Q: What chemical problem does this site pose? The target is an acetyltransferase.

Target sequence: MFNKIIQKIFTKFTTFKANPYHPLVWINGNPKIGKNVVIAGFSEINANHVNVTIGDNCDIASFVSINAADSHKKCLGLSDEIERKDITIGDHVFIGSHCVVKGGANIGNYCVIGAGTIVEGVDIPEYSLVIGNPMIIKKGYYRK

Starting minibinder, 63 residues: SDEDERAIREYAREAAEVAKTPEERRELLAQIRLKYAFLSGRHFSRREKALMEALMAAFEGLI

Predicted complex (target, then binder):
């Protein structure tokens, strides 16, 4: 009922950007997000100064962090800069609740990321099941 | 600033036009406060926090 006015207020007075997904989703930067994408509440996309893309027909569950930035080296004094690596998520990808997708991840089409998975910054072939921390990639799991 | 103060009043009045009864206004304020509480600690500057708090106070004054 009130979502439009609430988002208008936050967009005016803060760095929040209006989004069509959920009032408790936070999106930083300008990620490219395809059609028919669901993003549930308490999820975030941190795409400031980096390319993050999500294809068509993706379902991103609650409490998911798609975070292209890593500041740990800067925090430790090992770098002057925040490390930022692109994230690419293909079409028809499901990402379960409480997942983290790290910078550099390239998730192929028709992948399922099981709940609670930490997705490392690597290439994940299409039709894979990815589970766990440390993650395990079961390649071709959903291939017909 | 004077521009900020005008914007705060303008947006508070617009919210009051969307939420027409005192009960609706209390519900809208509660929802604004919930979103603010969730986001402010992670992503908002000191200035942004001050502006949002002033907006909530101005809108509360219209209930």

A: The binder has to cover a helix rich in phenylalanine and isoleucine, along with neighbouring loops and strands where greasy side chains mix with polar groups. Burying the former is favorable, while burying the latter costs their bonds to water. Every structure here, and every gain, loss or tie, is a computed estimate rather than a measurement.

Q: The starting design is our reference. How does the binder mutant p.Glu48Asp/p.Leu55Phe compare?

A: In helix 3, Glu48 touches target Thr14 and hydrogen-bonds to the Thr15 backbone, while Leu55 rests on target Ile9 and Phe13. The mutant is about level by the score and is not kept. Asp48 loses the hydrogen bond, probably for lack of reach, and Phe55 keeps leucine's partners.

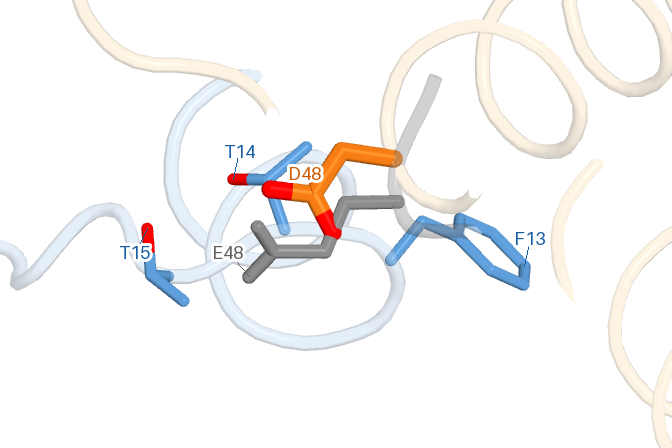
Binder p.Glu48Asp by target Phe13, Thr14 and Thr15, with the old side chain gray, the new one orange and target residues blue. In every panel, a dashed line is a polar contact in that particular model; the discussion ignores those that don't recur across predictions.

Q: What about p.His43Arg/p.Leu51Val?

A: Binder loop residue His43 lies against target Trp26, and Leu51, in helix 3, against target Phe13. The score hardly moves, so the reference stays. Both contacts survive. Arg43 forms a salt bridge to target Glu44 as binder Arg42 loses its own, which may be an even trade.

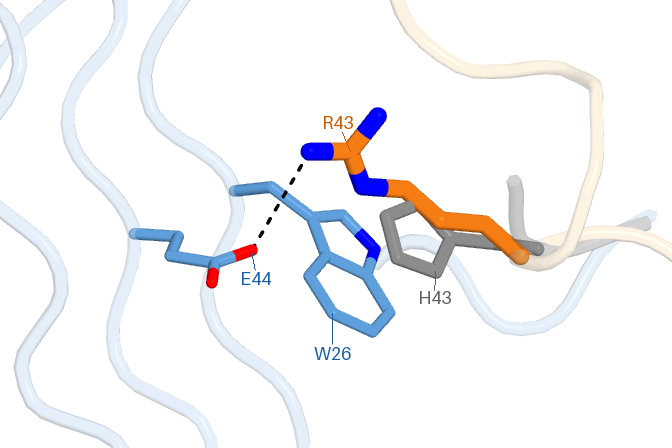
Binder p.His43Arg beside target Trp26 and Glu44.

Q: And p.His43Met/p.Glu48Leu?

A: Hydrophobic side chains replace the histidine on target Trp26 and the glutamate on target Thr14 and Thr15. This mutant is inferior by the score. It cannot be placed reliably on the target, so contacts offer no explanation, although leucine's side chain cannot hydrogen-bond as glutamate's does.

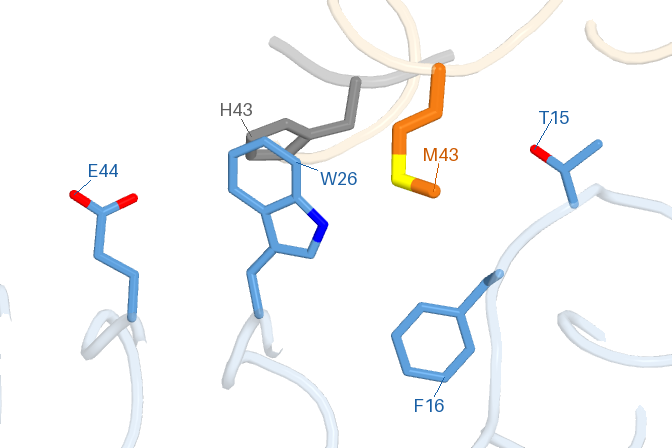
Binder p.His43Met with target Thr15, Phe16, Trp26 and Glu44.

Q: What happens in helix 2 with p.Lys35Arg/p.Phe38Tyr?

A: Lys35 touches target Ile6, Phe10 and Phe16 and hydrogen-bonds to the Pro23 backbone; Phe38 meets target Phe42. The result is roughly a tie by the score. Arg35 exchanges Phe16 and the hydrogen bond for packing against target Pro23 and Leu24, while Tyr38 stays on Phe42. The contacts seem reshuffled without net benefit.

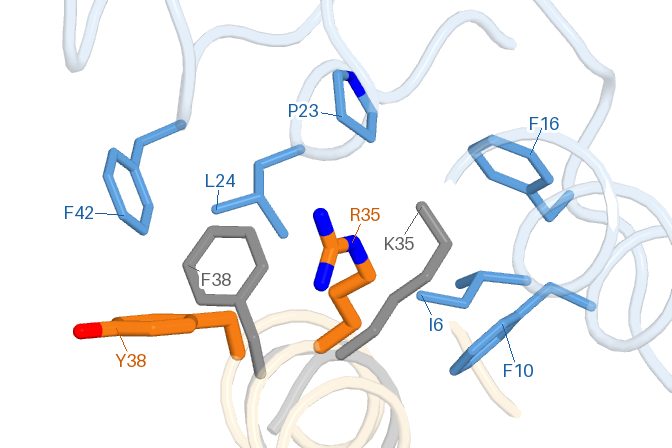
Binder p.Lys35Arg/p.Phe38Tyr among target Ile6, Phe10, Phe16, Pro23, Leu24 and Phe42.

Q: How does p.Leu39Lys/p.Leu51Val fare?

A: Leu39, in helix 2, sits on target Trp26, and Leu51 on target Phe13. By the score, little changes. Val51 retains its partner, and Lys39 adds target Phe16 and a salt bridge to target Glu44. However, binder Arg42 loses that bridge and binder His43 leaves Trp26, so gains and losses plausibly cancel.

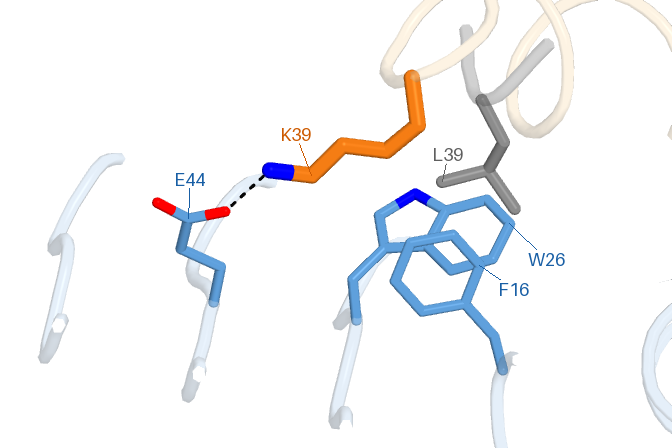
Binder p.Leu39Lys near target Phe16, Trp26 and Glu44.

Q: And p.Lys35Ala/p.Leu39Tyr?

A: These replace the lysine bonded to the target Pro23 backbone and, a helical turn away, the leucine on target Trp26. The mutant is far superior by the score and becomes the reference. Tyr39 nestles against target Phe16, Leu24 and Trp26 and hydrogen-bonds to the backbone of Pro23, Leu24 and Val25. Ala35 touches target Phe10 and Leu24.

Tyrosine appears to suit this mixed surface, its ring covering greasy side chains while its hydroxyl satisfies the backbone. Alanine may clear its way, but the two contributions are not separated here.

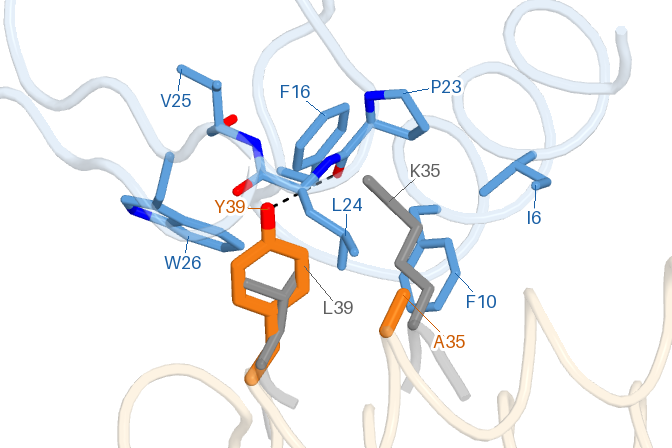
Binder p.Lys35Ala/p.Leu39Tyr with target Ile6, Phe10, Phe16 and Pro23 through Trp26.

Q: From there, what does p.Tyr39Leu/p.His43Tyr do?

A: Tyr39 holds the target's loop backbone, and His43 touches target Trp26. The pair is inferior by the score. Leu39 contacts target Phe10, Phe16 and Trp26 but makes no hydrogen bonds to the loop. Tyr43 keeps Trp26 and bonds to target Glu44, apparently too little compensation.

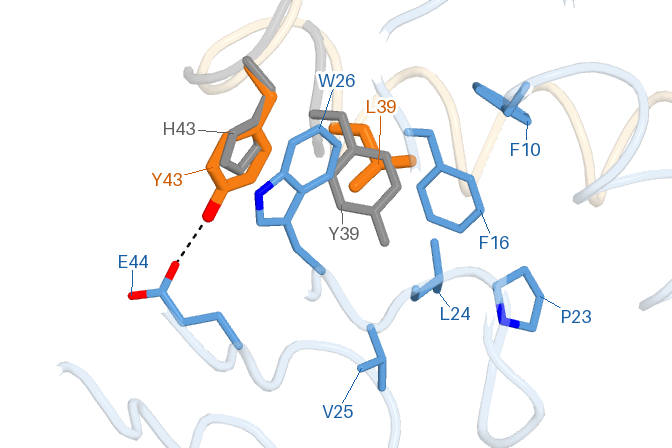
Binder p.Tyr39Leu/p.His43Tyr with target Phe10, Phe16, Pro23 through Trp26, and Glu44.

Q: What of p.Tyr39Pro/p.Glu48Asp?

A: Both old residues bond to target backbone, Tyr39 at Pro23 through Val25 and Glu48 at Thr15. By the score, this mutant is far inferior. Pro39 has no stable contact, and Asp48 keeps only target Thr14. Since Asp48 is tolerated in an earlier pairing, proline is the likelier cause: it removes the ring and hydroxyl and can distort a helix.

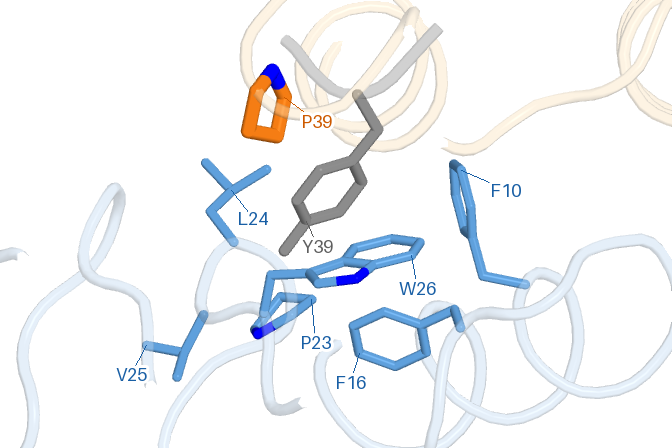
Binder p.Tyr39Pro facing target Phe10, Phe16 and Pro23 through Trp26.

Q: How about p.Ala35Lys/p.Phe44Leu/p.Ala54Gly?

A: Ala35 touches target Phe10 and Leu24, and the binder's loop residue Phe44 touches target Phe10, Thr14 and Trp26. Ala54, in helix 3, has no consistent partner. The combination is inferior by the score. Lys35 takes the target Pro23 backbone bond while binder Tyr39 loses it, suggesting competition. Leu44 also gives up Phe10, and Gly54 may loosen its helix, so the blame could be shared.

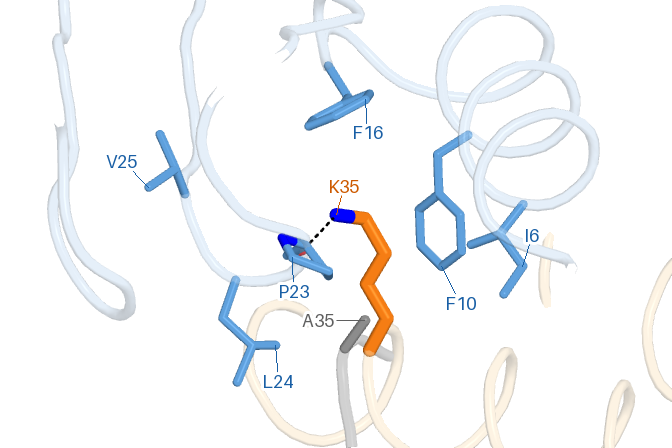
Binder p.Ala35Lys amid target Ile6, Phe10, Phe16 and Pro23 through Val25.

Q: And p.Tyr39Val/p.His43Tyr?

A: Both old residues touch target Trp26, with Tyr39 also reaching target Phe16, Leu24 and the loop backbone. The mutant is far inferior by the score. Each new residue touches only Trp26. Valine is probably too short to fill the tyrosine's place, and it has no hydroxyl.

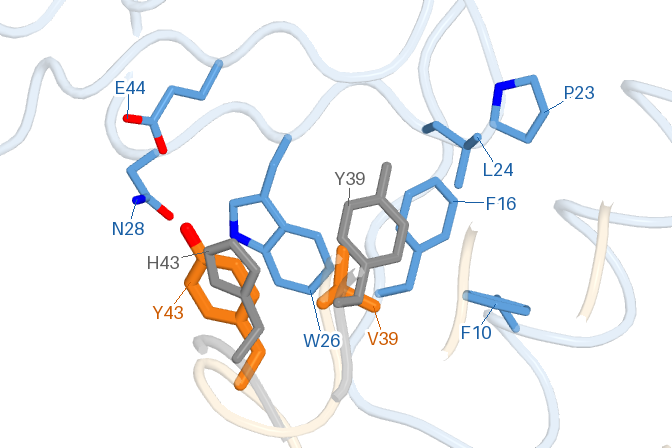
Binder p.Tyr39Val/p.His43Tyr with target Phe10, Phe16, Pro23, Leu24, Trp26, Asn28 and Glu44.

Q: What follows from p.Ala7Trp/p.Tyr11Asp/p.Ala19Trp?

A: In helix 1, Ala7 touches target Phe13, and Tyr11 spans target Lys8, Ile9, Lys12 and Phe13. Ala19, in the next loop, meets target Phe2. This one is far inferior by the score, with no dependable arrangement from which to read contacts. A charge replacing a broad ring could be responsible, as could crowding by either tryptophan.

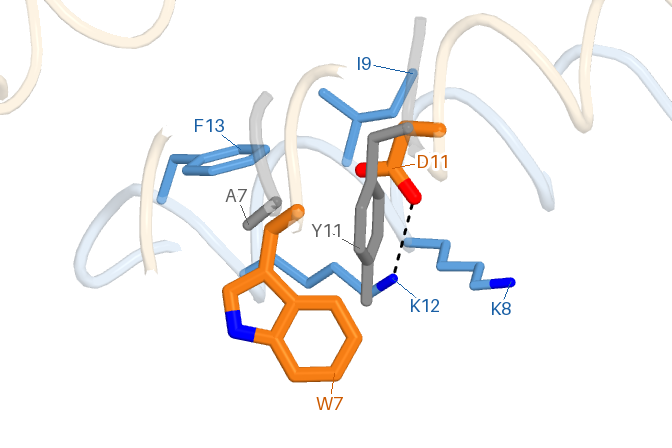
Binder p.Ala7Trp/p.Tyr11Asp alongside target Lys8, Ile9, Lys12 and Phe13.

Q: How does p.Glu14Gln/p.Leu34Arg/p.Glu48Arg compare?

A: Glu14, in helix 1, touches target Ile5 and forms a salt bridge with target Lys8. Leu34, in helix 2, grazes target Leu24 and Phe42, and Glu48 bonds to target Thr15. It is inferior by the score. Gln14 has only a hydrogen bond to Lys8, Arg34 finds no lasting partner, and Arg48 bonds to the target Thr14 backbone instead. Losing a salt bridge and adding positive charge near a lysine-rich helix may both hurt.

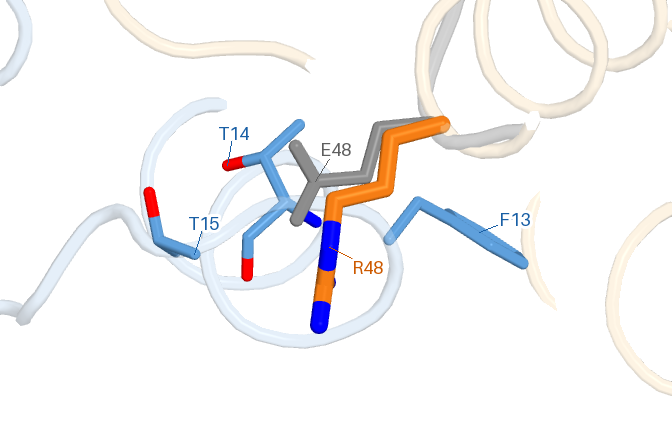
Binder p.Glu48Arg next to target Phe13, Thr14 and Thr15.

Q: What about p.Phe44Trp/p.Glu48Asp?

A: Phe44 lies against target Phe10, Thr14 and Trp26, and Glu48 against target Thr14 and Thr15. The mutant is comparable by the score. Trp44 keeps those partners and hydrogen-bonds to Thr14, but Asp48 loses its backbone bond, and binder Ile32 and Tyr36 come off Phe10. The larger ring may gain at its neighbours' expense.

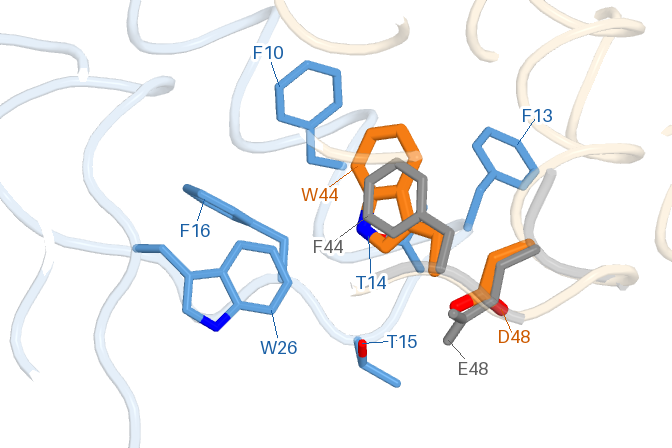
Binder p.Phe44Trp/p.Glu48Asp with target Phe10, Phe13 through Phe16, and Trp26.

Q: And p.Ala19Ser/p.Glu24Ile?

A: Ala19 rests on target Phe2, which Glu24, in helix 2, only brushes. The score is essentially unchanged, and the reference stays. Ile24 settles onto Phe2 while Ser19 and binder Val18 leave it, so one hydrophobic contact seems to substitute for others.

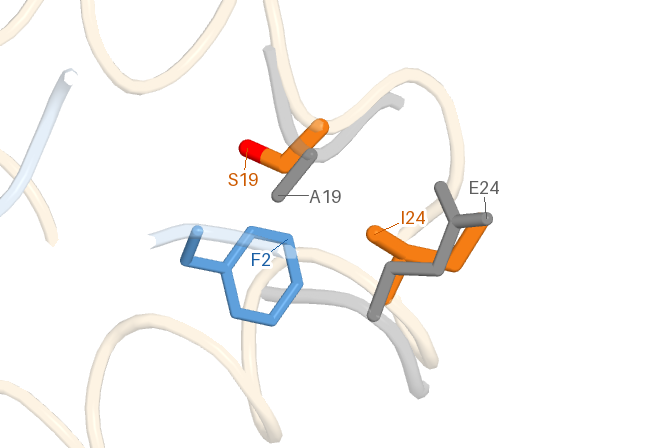
Binder p.Ala19Ser/p.Glu24Ile around target Phe2.

Q: What does p.Leu28Trp/p.Ile32Phe give?

A: In helix 2, Leu28 covers target Phe2, Ile5 and Ile6, and Ile32 touches target Phe10. The mutant is far inferior by the score. Both rings add target Ile9, and Phe32 adds Ile6, yet binder Val18, Gln31 and Tyr36 lose target Ile5, Ile6 and Phe10, respectively. The contacts alone do not explain so large a drop; the combined bulk may overfill the space between helices.

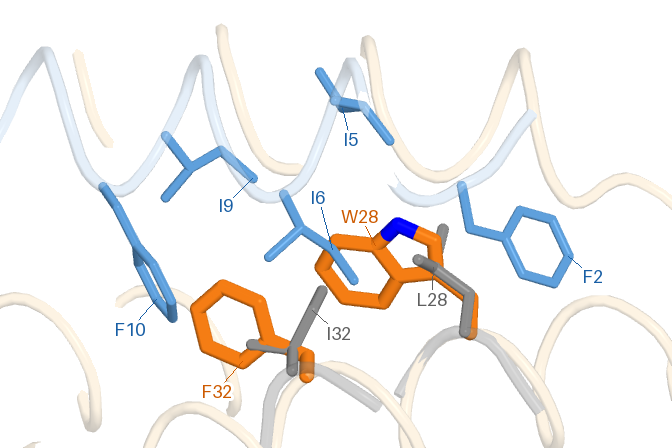
Binder p.Leu28Trp/p.Ile32Phe against target Phe2, Ile5, Ile6, Ile9 and Phe10.

Q: How does p.Phe38Tyr/p.His43Arg fare?

A: Phe38 touches target Phe42, and His43 target Trp26. This pair is superior by the score and is carried forward. Tyr38 adds target Leu24 and a hydrogen bond to the Phe42 backbone, while Arg43 keeps Trp26 and forms a salt bridge with target Glu44. Each appears to add a polar link without sacrificing packing. Both occur in earlier neutral mutants, so the benefit may depend on their pairing or on binder Ala35 and Tyr39.

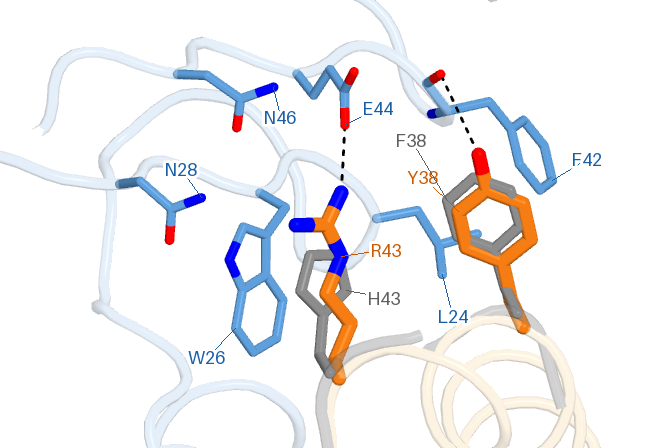
Binder p.Phe38Tyr/p.His43Arg with target Leu24, Trp26, Asn28, Phe42, Glu44 and Asn46.

Q: And p.Leu28Phe/p.Ala35Tyr/p.Leu55Phe?

A: In this reference, Leu28 touches target Phe2, Ile5 and Ile6, Ala35 target Phe10, and Leu55 target Ile9 and Phe13. The mutant is superior by the score and becomes the reference. Phe28 adds Ile9, Tyr35 spans target Ile6, Phe10, His22, Pro23 and Leu24, and Phe55 keeps the same partners. Binder Gln31 also gains a hydrogen bond to target Asn3. Fuller coverage of the helix and loop is a likely reason, though no single mutation can be credited.

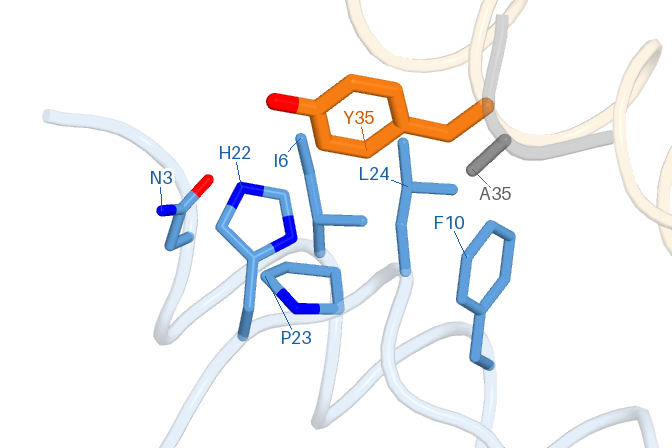
Binder p.Ala35Tyr among target Asn3, Ile6, Phe10, His22, Pro23 and Leu24.

Q: Which design is best overall?

A: That one, which carries p.Leu28Phe/p.Lys35Tyr/p.Phe38Tyr/p.Leu39Tyr/p.His43Arg/p.Leu55Phe relative to the start. It is far superior to the start by the score, and its interface is predicted with confidence.

Final sequence: SDEDERAIREYAREAAEVAKTPEERREFLAQIRLYYAYYSGRRFSRREKALMEAFMAAFEGLI

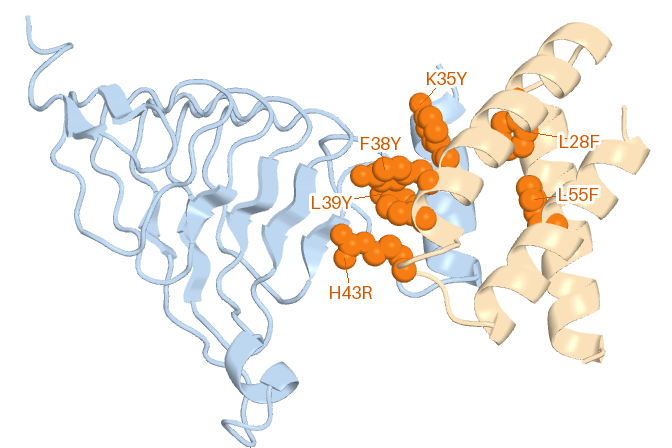
The whole final complex, with the target pale blue, the binder pale orange and side chains that differ from the start as orange spheres.

Q: So what does this target want from a binder?

A: The predictions favor tyrosine at binder position 39, with its ring against target Phe16, Leu24 and Trp26 and its hydroxyl on the loop backbone. Beside it, they favor alanine or tyrosine at 35 over lysine. They also favor Tyr38 on target Leu24 and Phe42, although its hydrogen bond is absent from the final model, together with Arg43 linking target Trp26 and Glu44.

The target helix calls for broad hydrophobic cover, supplied by binder Tyr11, Phe28, Ile32, Phe44, Met52 and Phe55. At the edges, binder Glu14 pairs with target Lys8, and binder Glu48 with the target Thr15 backbone, though aspartate is tolerated at 48.

The predictions disfavor mutants that replace Tyr39 with leucine, valine or proline, combine Trp28 with Phe32, pair Asp11 with tryptophans at 7 and 19, or strip the edge acids while adding arginines. Because the mutations come in groups, these preferences are firmest for the combinations described.